The target is a DUF559 domain-containing protein from Bifidobacterium.

Target sequence: MSNLTPYAQQLRKNMTREERKLWFGFFRSLPLTINRQKVIGPYIVDFYCAKARLVIELDGSQHYQIPGKRSDSRRDAFLRNQSMEVARYPNNEVNHHFEAVCADIARRIHDRAKRFS

Starting antibody Fv, with heavy and light chains each numbered sequentially: VH: DVQLQESGPSLVKPSQTLSLTCSVTGDEMLIFFVSWIRKFPGNRLEYMGFVNDLFFIIYNPSLKSRISITRDTSKNQYYLDLNSVTTEDTATYYCANLPRGYWGQGTLVTVSA VL: DIVLTQSPATLSVTPGNSVSLSCRASQSINYSPHWYQQKSHESPRLLIKYSFSVRSGIPSRFSGSGSGTDFTLSINSVETEDFGMYFCQQRNNGLATFGGGTKLEIK

Structure prediction before any mutation:
Amino acid sequence: MSNLTPYAQQLRKNMTREERKLWFGFFRSLPLTINRQKVIGPYIVDFYCAKARLVIELDGSQHYQIPGKRSDSRRDAFLRNQSMEVARYPNNEVNHHFEAVCADIARRIHDRAKRFS
Amino acid sequence: DVQLQESGPSLVKPSQTLSLTCSVTGDEMLIFFVSWIRKFPGNRLEYMGFVNDLFFIIYNPSLKSRISITRDTSKNQYYLDLNSVTTEDTATYYCANLPRGYWGQGTLVTVSA
Amino acid sequence: DIVLTQSPATLSVTPGNSVSLSCRASQSINYSPHWYQQKSHESPRLLIKYSFSVRSGIPSRFSGSGSGTDFTLSINSVETEDFGMYFCQQRNNGLATFGGGTKLEIK
């Protein structure tokens, strides 16, 4: 079992353009906590909302070689077993349809936060 | 901290081009796009358009024939040109980063002969 | 084209009372509009974004609600600093639309 903490710290210091858009343009303004590059078991996820048990992932990242970042069916099964939903958004959608991405994330948070309150 | 500041003439004659500049100070990499909005006498707000950090541009269709929005990344500046103005273009003009809720203080532009 | 109709145009209230401001969309929209406050000689201030209160500096007495075509900004226990104009705003395919505004004034 590898220690993913140093890799998560590196990812937070070197956010992609699309990660910065979502973080500074949306997530930081919310009244609930969103974690960046959250370690969950043997994986690192792009964003995590604990109140909604929602993982938000940006597809098209240049981080394929970082331990814990690779997506596969085992990762999805592990997260699902933790009662987590994974919502994926292409970088192209974040860049060109930013408000639609934010609205979809907000809808998912609202729907799921009701379940766990 | 990030600040936006509008600058340009306060008086423009009919048929001329209104040209405004939005200067951004602070962290430019955190301002991913700038929108232009104007407020008419009587408090109606009108969205004019935006340009993003990839030079993607959207204009309000009602203004599309007269409007140009551009940017200069080396100067952290965004520009609005509105051609062929009339007295109905008299308004307070704002530049803003809407996702982050940052607005300039606004500049009143009067179109008068 | 989505038109946002705000009502009432003017709302007079005694400080301490609670109020609700209406924003109606001409078509159903999939998310709550954003809400702005604008006081005289000031720039608009974002209060509510996607039904979330903006974290930085917004009093908890402001809340947004609604779905479909009918949306509401609620202000519980209005304070004297709350008087001014209130606008709703939605965005469709990159274009923003603002409502006509509601003026909140002292009774």
């Amino acid at each position: 079992m590898s220690n993913l903490t140093p890799y998560a710290q590196q990812l937070r210091k070197n956010m992609t353009r699309e990660e910065r858009k979502l973080w500074f343009g949306f997530f930081r303004s919310l009244p609930l906590t969103i974690n960046r590059q959250k370690v969950i078991g043997p994986y690192i996820v792009d964003f995590y909302c604990a109140k909604a048990r929602l993982v938000i992932e940006l597809d098209g990242s240049q981080h394929y070689q970082i331990p814990g970042k690779r997506s596969d069916s085992r990762r999805d099964a592990f997260l699902r077993n933790q009662s987590m939903e994974v919502a994926r958004y292409p970088n192209n959608e974040v860049n060109h349809h930013f408000e639609a991405v934010c609205a979809d994330i907000a809808r998912r948070i609202h729907d799921r936060a009701k379940r766990f309150s | 901290d990030v600040q936006l500041q509008e600058s340009g003439p306060s008086l423009v004659k009919p048929s001329q081009t209104l040209s405004l500049t939005c200067s951004v100070t602070g962290d430019e990499m955190l301002i991913f796009f700038v929108s232009w909005i104007r407020k008419f006498p009587g408090n109606r707000l009108e969205y004019m358009g935006f340009v993003n950090d990839l030079f993607f541009i959207i204009y309000n269709p009602s203004l599309k024939s007269r409007i140009s929005i551009t940017r200069d990344t080396s100067k952290n500046q965004y520009y609005l040109d509105l051609n062929s103005v009339t007295t109905e273009d008299t308004a307070t003009y704002y530049c803003a980063n809407l996702p982050r809720g940052y607005w300039g203080q606004g500049t009143l532009v009067t179109v008068s002969a | 084209d989505i038109v946002l109709t705000q009502s009432p145009a003017t709302l007079s209230v005694t400080p301490g009372n609670s109020v609700s401001l209406s924003c109606r969309a001409s078509q159903s929209i999939n998310y709550s509009p954003h809400w702005y406050q604008q006081k005289s000689h000031e720039s608009p201030r974002l209060l509510i974004k996607y039904s979330f209160s903006v974290r930085s500096g917004i009093p908890s007495r402001f809340s947004g609600s609604g779905s479909g075509t009918d949306f509401t900004l609620s202000i519980n226990s209005v304070e004297t600093e709350d008087f001014g104009m209130y606008f709703c705003q939605q965005r469709n395919n990159g274009l923003a639309t603002f409502g006509g505004g509601t003026k909140l004034e002292i009774k």

All structures and binding outcomes described here were computed, not measured.

The first variant changed heavy Phe56 to Tyr, light Tyr31 to Leu, light Tyr50 to Pro and light Arg55 to Tyr. Phe56 had grazed target His96, Tyr31 lay against Ala103, and Arg55 met Ser29 and Leu30. Tyr50, in CDR-L2, covered target Phe26, Cys102, Ala103 and Ala106. The combination was predicted to impair binding and gave no reliable pose. Proline cannot cover that nonpolar patch as an aromatic ring does, which may explain part of the loss.

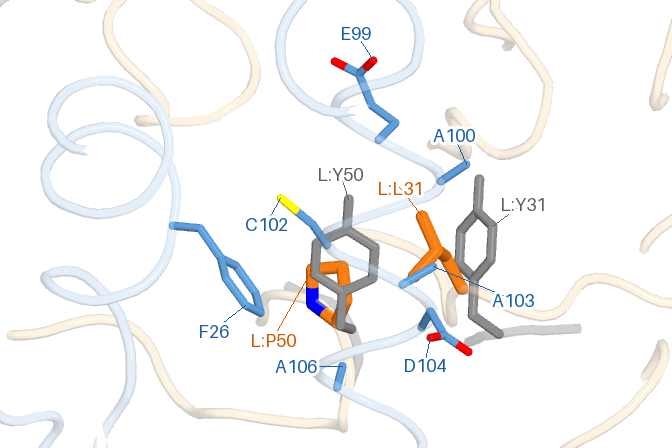
Light Tyr50 to Pro and Tyr31 to Leu near target Phe26, Ala103 and Ala106, with old side chains gray, new ones orange and target residues blue. Dashes in these pictures mark polar contacts in a single prediction; the text goes by what most predictions agree on, which may be fewer bonds.

Next, CDR-L2 received light Phe52 to Trp and light Ser53 to Leu. Phe52 had contacted target Leu30, Pro31, Leu32, Ala106 and His110, while Ser53 only brushed Ser29 and Pro31. This pair was predicted to improve binding and was carried forward. In a shifted pose, Trp52 rested on Ile109 and His110, and Leu53 took over Leu30 and Pro31. Sharing this largely nonpolar surface between two hydrophobic side chains probably outweighed the hydrogen bonds lost elsewhere.

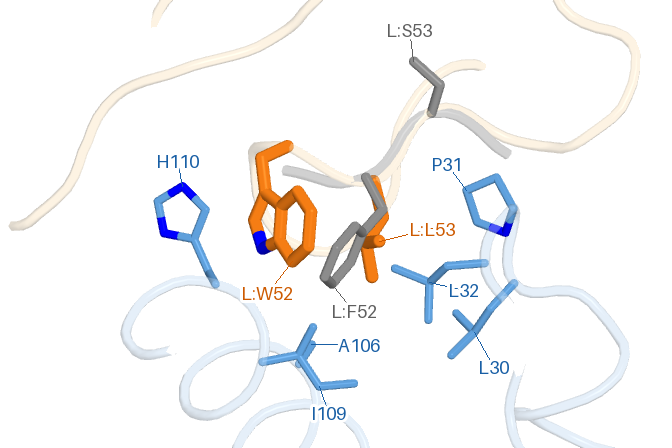
Light Phe52 to Trp and Ser53 to Leu, with target Leu30, Pro31, Ile109 and His110.

The third variant combined heavy Leu30 to Ala, heavy Ile31 to Phe, light Lys49 to Arg and light Tyr50 to Asp. Neither heavy residue had a steady contact, Lys49 hydrogen-bonded to target Ser29, and Tyr50 still covered its patch. Binding was predicted to diminish sharply, and no dependable pose emerged. Burying aspartate's charge against nonpolar residues is a plausible cause, although it was not tested alone.

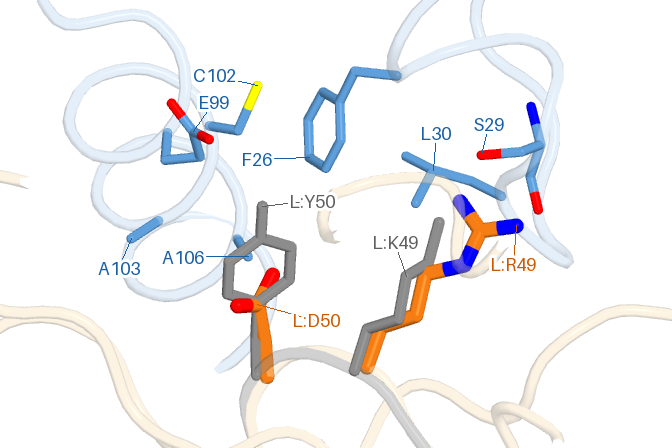
Light Tyr50 to Asp and Lys49 to Arg, with target Phe26, Ser29, Cys102 and Ala106.

Heavy Ile31 to Val, heavy Leu54 to Thr, light Tyr31 to Asn and light Ser56 to Phe followed. Leu54, in CDR-H2, had leaned on target Asn95 and His96, and Tyr31, in CDR-L1, on Ala100 and Ala103. The other two had no lasting contact. These mutations were predicted to impair binding. Thr54 hardly reached its partners and Asn31 kept only Ala103, suggesting that the smaller, polar replacements gave up useful packing.

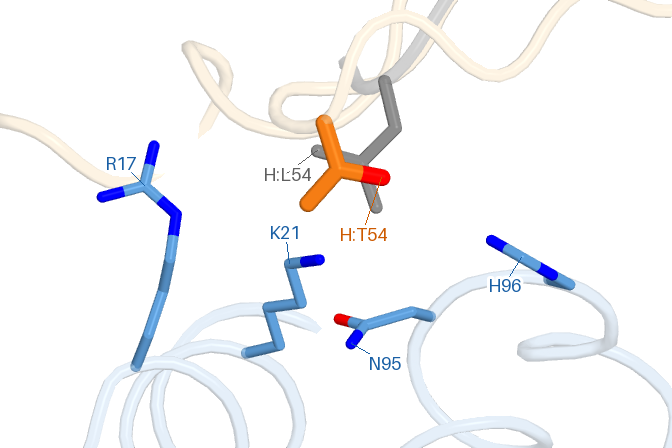
Heavy Leu54 to Thr, with target Asn95 and His96.

The fifth variant made heavy Phe56 to Asn, heavy Pro99 to Glu, light Val54 to Leu and light Arg55 to Leu. Pro99, in CDR-H3, had contacted target Phe98 and Glu99. Phe56 skimmed His96, Val54 skimmed Pro31, and Arg55 no longer held a contact. The set was predicted to boost binding and became the best design so far. Asn56 hydrogen-bonded to target His96, a possible source of the gain, while both leucines made only glancing contact. Heavy Glu99 still touched Phe98 but sat near the like-charged target Glu99, and hydrogen bonds to Asn95 and Ser29 were lost, so not every change necessarily helped.

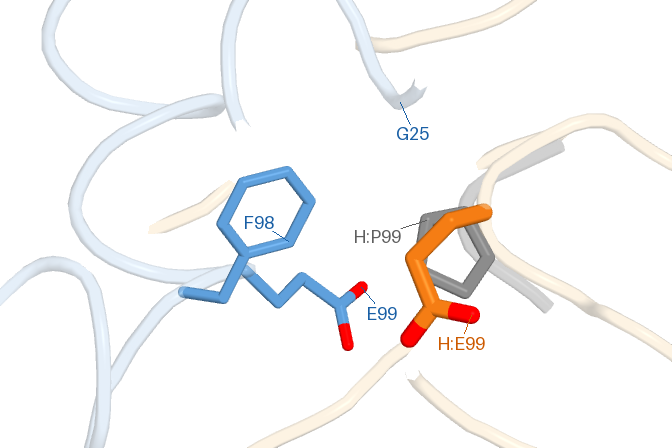
Heavy Pro99 to Glu, with target Gly25, Phe98 and Glu99.

Then came heavy Asp27 to Arg, heavy Phe32 to Tyr, heavy Asn56 to Phe and light Trp52 to Phe. Asp27 had no stable partner, Phe32 rested on target Lys21, Asn56 bonded to His96, and Trp52 lay on Ala106 and His110. Together they were predicted to impair binding severely, leaving the pose uncertain. Reversing two previously adopted mutations may have contributed, since phenylalanine cannot form asparagine's hydrogen bond and offers less surface than tryptophan.

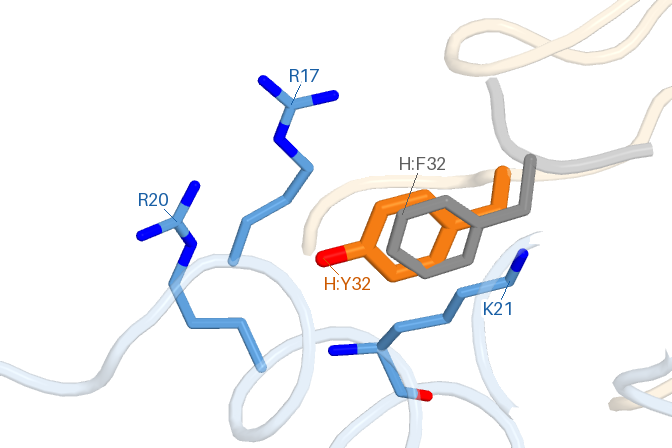
Heavy Phe32 to Tyr, with target Arg17, Arg20 and Lys21.

The seventh variant paired light Tyr31 to Leu with light Trp52 to Asn. Between them, these rings had covered Ala100, Ala103, Ala106 and His110 along one target helix. Their replacement was predicted to diminish binding greatly, and the complex could not be modelled with confidence. Alanines leave a helix face open to broad rings, which the smaller substitutes probably could not match.

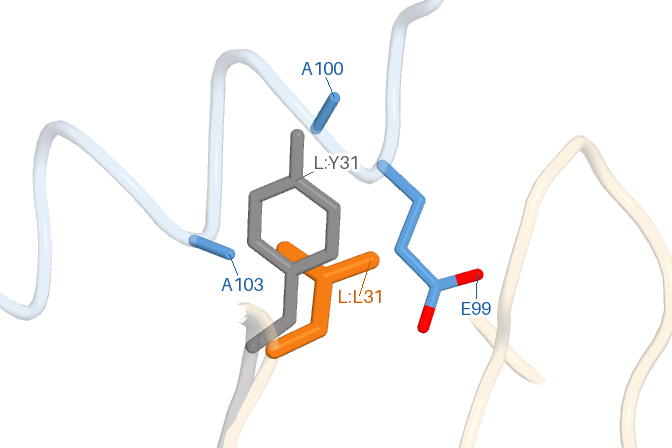
Light Tyr31 to Leu, with target Glu99, Ala100 and Ala103.

Heavy Asp27 to His was then tried with light Leu53 to Lys. Asp27 lacked a steady contact, whereas Leu53 sat against target Leu30 and Pro31. The pair was predicted to impair binding markedly, with no trustworthy pose. A charged lysine seems ill suited to that hydrophobic loop, though an effect of losing Asp27 cannot be excluded.

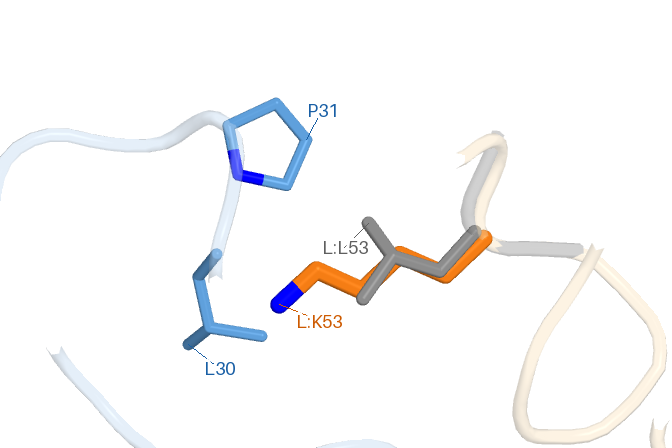
Light Leu53 to Lys, with target Leu30 and Pro31.

The ninth variant introduced heavy Met29 to Ile and light Ala96 to Lys. Met29 had touched target Phe24, and Ala96, in CDR-L3, had no regular partner. The two were predicted to improve binding, and both were kept. Lys96 formed a salt bridge with target Glu99, while Ile29 made no steady contact. The pose also moved, bringing heavy Phe33 onto Gly25 and heavy Leu54 to Arg17 and Arg20, as heavy Phe32 and Phe33 left Lys21. The new charge pair is a likely contributor, but the rearrangement may have mattered too.

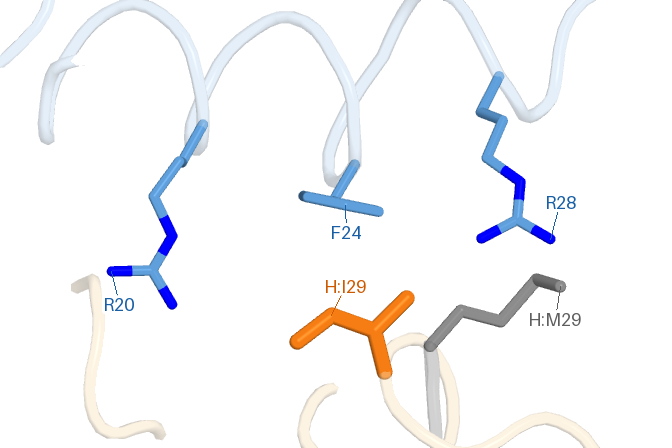
Heavy Met29 to Ile, with target Arg20, Phe24 and Arg28.

The next mutations were heavy Leu30 to Ala, heavy Leu54 to Ile, light Leu53 to Tyr and light Leu54 to Ile. Heavy Leu54 had lain against target Arg20 and Lys21, with a backbone hydrogen bond to Arg17, and light Leu53 against Pro31 and Leu32. Heavy Leu30 grazed Phe24, and light Leu54 grazed Pro31. Binding was predicted to diminish steeply. Tyr53 still reached the target loop, but heavy Ile54 sat at Asn95 and His96 in a shifted pose. Isoleucine branches closer to the backbone than leucine, which might have disturbed the fit near Arg17.

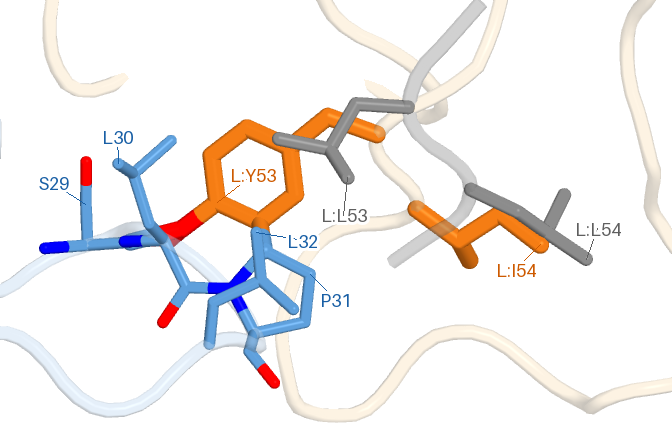
Light Leu53 to Tyr and Leu54 to Ile, with target Leu30, Pro31 and Leu32.

In the eleventh variant, light Tyr31 to Leu accompanied light Arg91 to Val. Tyr31 had by now settled against target Arg107 and His110, hydrogen-bonding to the latter, and Arg91 formed a salt bridge with target Glu99. This was predicted to impair binding substantially. The pose changed, with Leu31 touching only Ala103 and Val91 scarcely reaching Glu99. Neither nonpolar side chain could replace the lost polar interaction, which probably explains the decline.

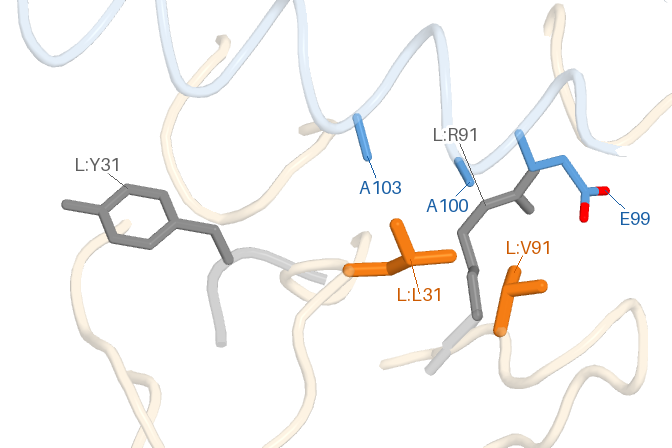
Light Tyr31 to Leu and Arg91 to Val, with target Glu99, Ala100 and Ala103.

Another variant carried heavy Leu54 to Tyr, light Leu53 to Tyr, light Asn92 to His and light Gly94 to Tyr. The leucines had packed against target Arg20 and Lys21, and against Pro31 and Leu32, respectively, while Asn92 and Gly94 brushed target Glu99. The four were predicted to diminish binding greatly and yielded no credible pose. The added rings may have crowded the interface, but no contacts were available to confirm this.

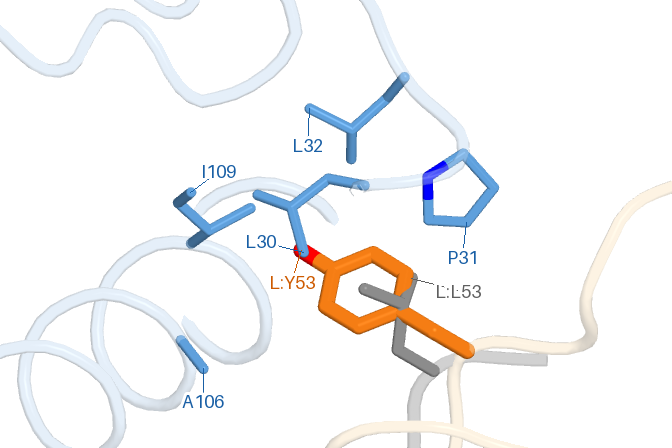
Light Leu53 to Tyr, with target Leu30, Pro31 and Leu32.

Heavy Phe55 to Gly was next combined with light Trp52 to Tyr. Phe55, in CDR-H2, had spanned target Lys21 and Phe98. Trp52 lay on Ile109 and His110 and hydrogen-bonded to the Ala106 backbone. The pair was predicted to impair binding severely. In the altered pose, Tyr52 bonded to the backbones of Ala106 and His110 but lost Ile109, and Gly55 had no steady contact. Because tyrosine stayed engaged, removing the Phe55 ring looks the likelier cause.

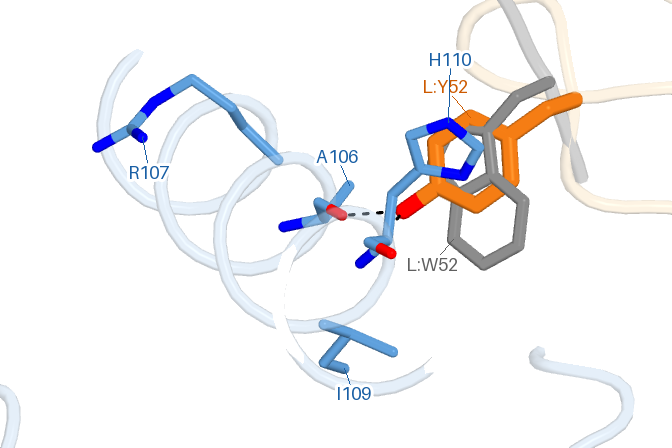
Light Trp52 to Tyr, with target Ala106, Ile109 and His110.

The fourteenth variant changed heavy Leu54 to Glu and heavy Arg100 to Gln. Leu54 had engaged target Arg17, Arg20 and Lys21, and Arg100, in CDR-H3, rested on Ser29. The mutations were predicted to diminish binding. Glu54 gained a salt bridge with Arg17, and Gln100 a hydrogen bond to the Phe24 backbone, but the pose slid and heavy Phe55 lost Lys21 and Phe98. The new polar contacts apparently did not repay the lost packing.

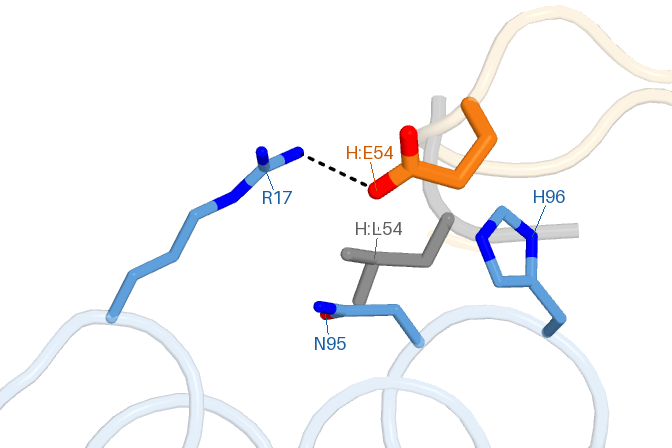
Heavy Leu54 to Glu, with target Arg17, Asn95 and His96.

Heavy Ile29 to Trp, heavy Phe33 to Val, heavy Phe55 to Leu and light Leu55 to Val were also tested together. Phe33, in CDR-H1, had covered target Phe24 and Gly25, and Phe55 met Lys21 and Phe98. Ile29 had no steady partner, and light Leu55 skimmed Pro31. The variant was predicted to impair binding strongly. The pose shifted and none of the new residues held a contact, suggesting that the shorter side chains could not stand in for the two rings.

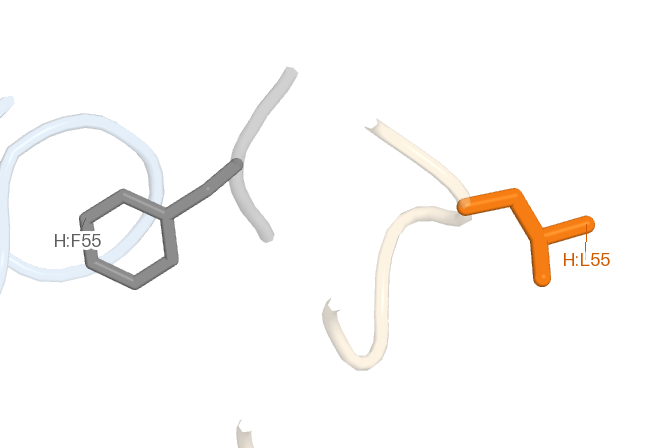
Heavy Phe55 to Leu, with no target residue close enough to be drawn.

The best design overall was the ninth variant. It carried heavy Ile29, Asn56 and Glu99, and light Trp52, Leu53, Leu54, Leu55 and Lys96. It was predicted to improve binding greatly over the start, with a moderately confident modelled interface.

Final sequence: VH: DVQLQESGPSLVKPSQTLSLTCSVTGDEILIFFVSWIRKFPGNRLEYMGFVNDLFNIIYNPSLKSRISITRDTSKNQYYLDLNSVTTEDTATYYCANLERGYWGQGTLVTVSA VL: DIVLTQSPATLSVTPGNSVSLSCRASQSINYSPHWYQQKSHESPRLLIKYSWLLLSGIPSRFSGSGSGTDFTLSINSVETEDFGMYFCQQRNNGLKTFGGGTKLEIK

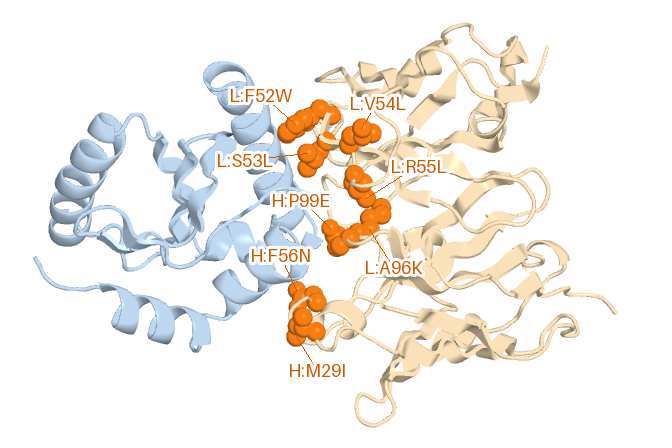
The final complex, with the target pale blue, the binder pale orange and the side chains that differ from the start as orange spheres.

The predictions favor aromatic side chains along the target helix from Cys102 to His110: light Tyr50 over Phe26, Cys102, Ala103 and Ala106, light Trp52 at Ile109 and His110, and light Tyr31 at Arg107 and His110. They also favor hydrophobic light Leu53 against the target's Pro31 and Leu32, and positive light Arg91 and Lys96 beside target Glu99. On the heavy chain, they favor rings at 33, facing Phe24 and Gly25, and at 55, facing Lys21 and Phe98, with leucine at 54 against Arg20 and Lys21.

The predictions argue against shrinking these rings, placing charges on the nonpolar patches, or trading packing for a polar contact. Every mutation was tested alongside others, so these preferences for individual positions remain inferences.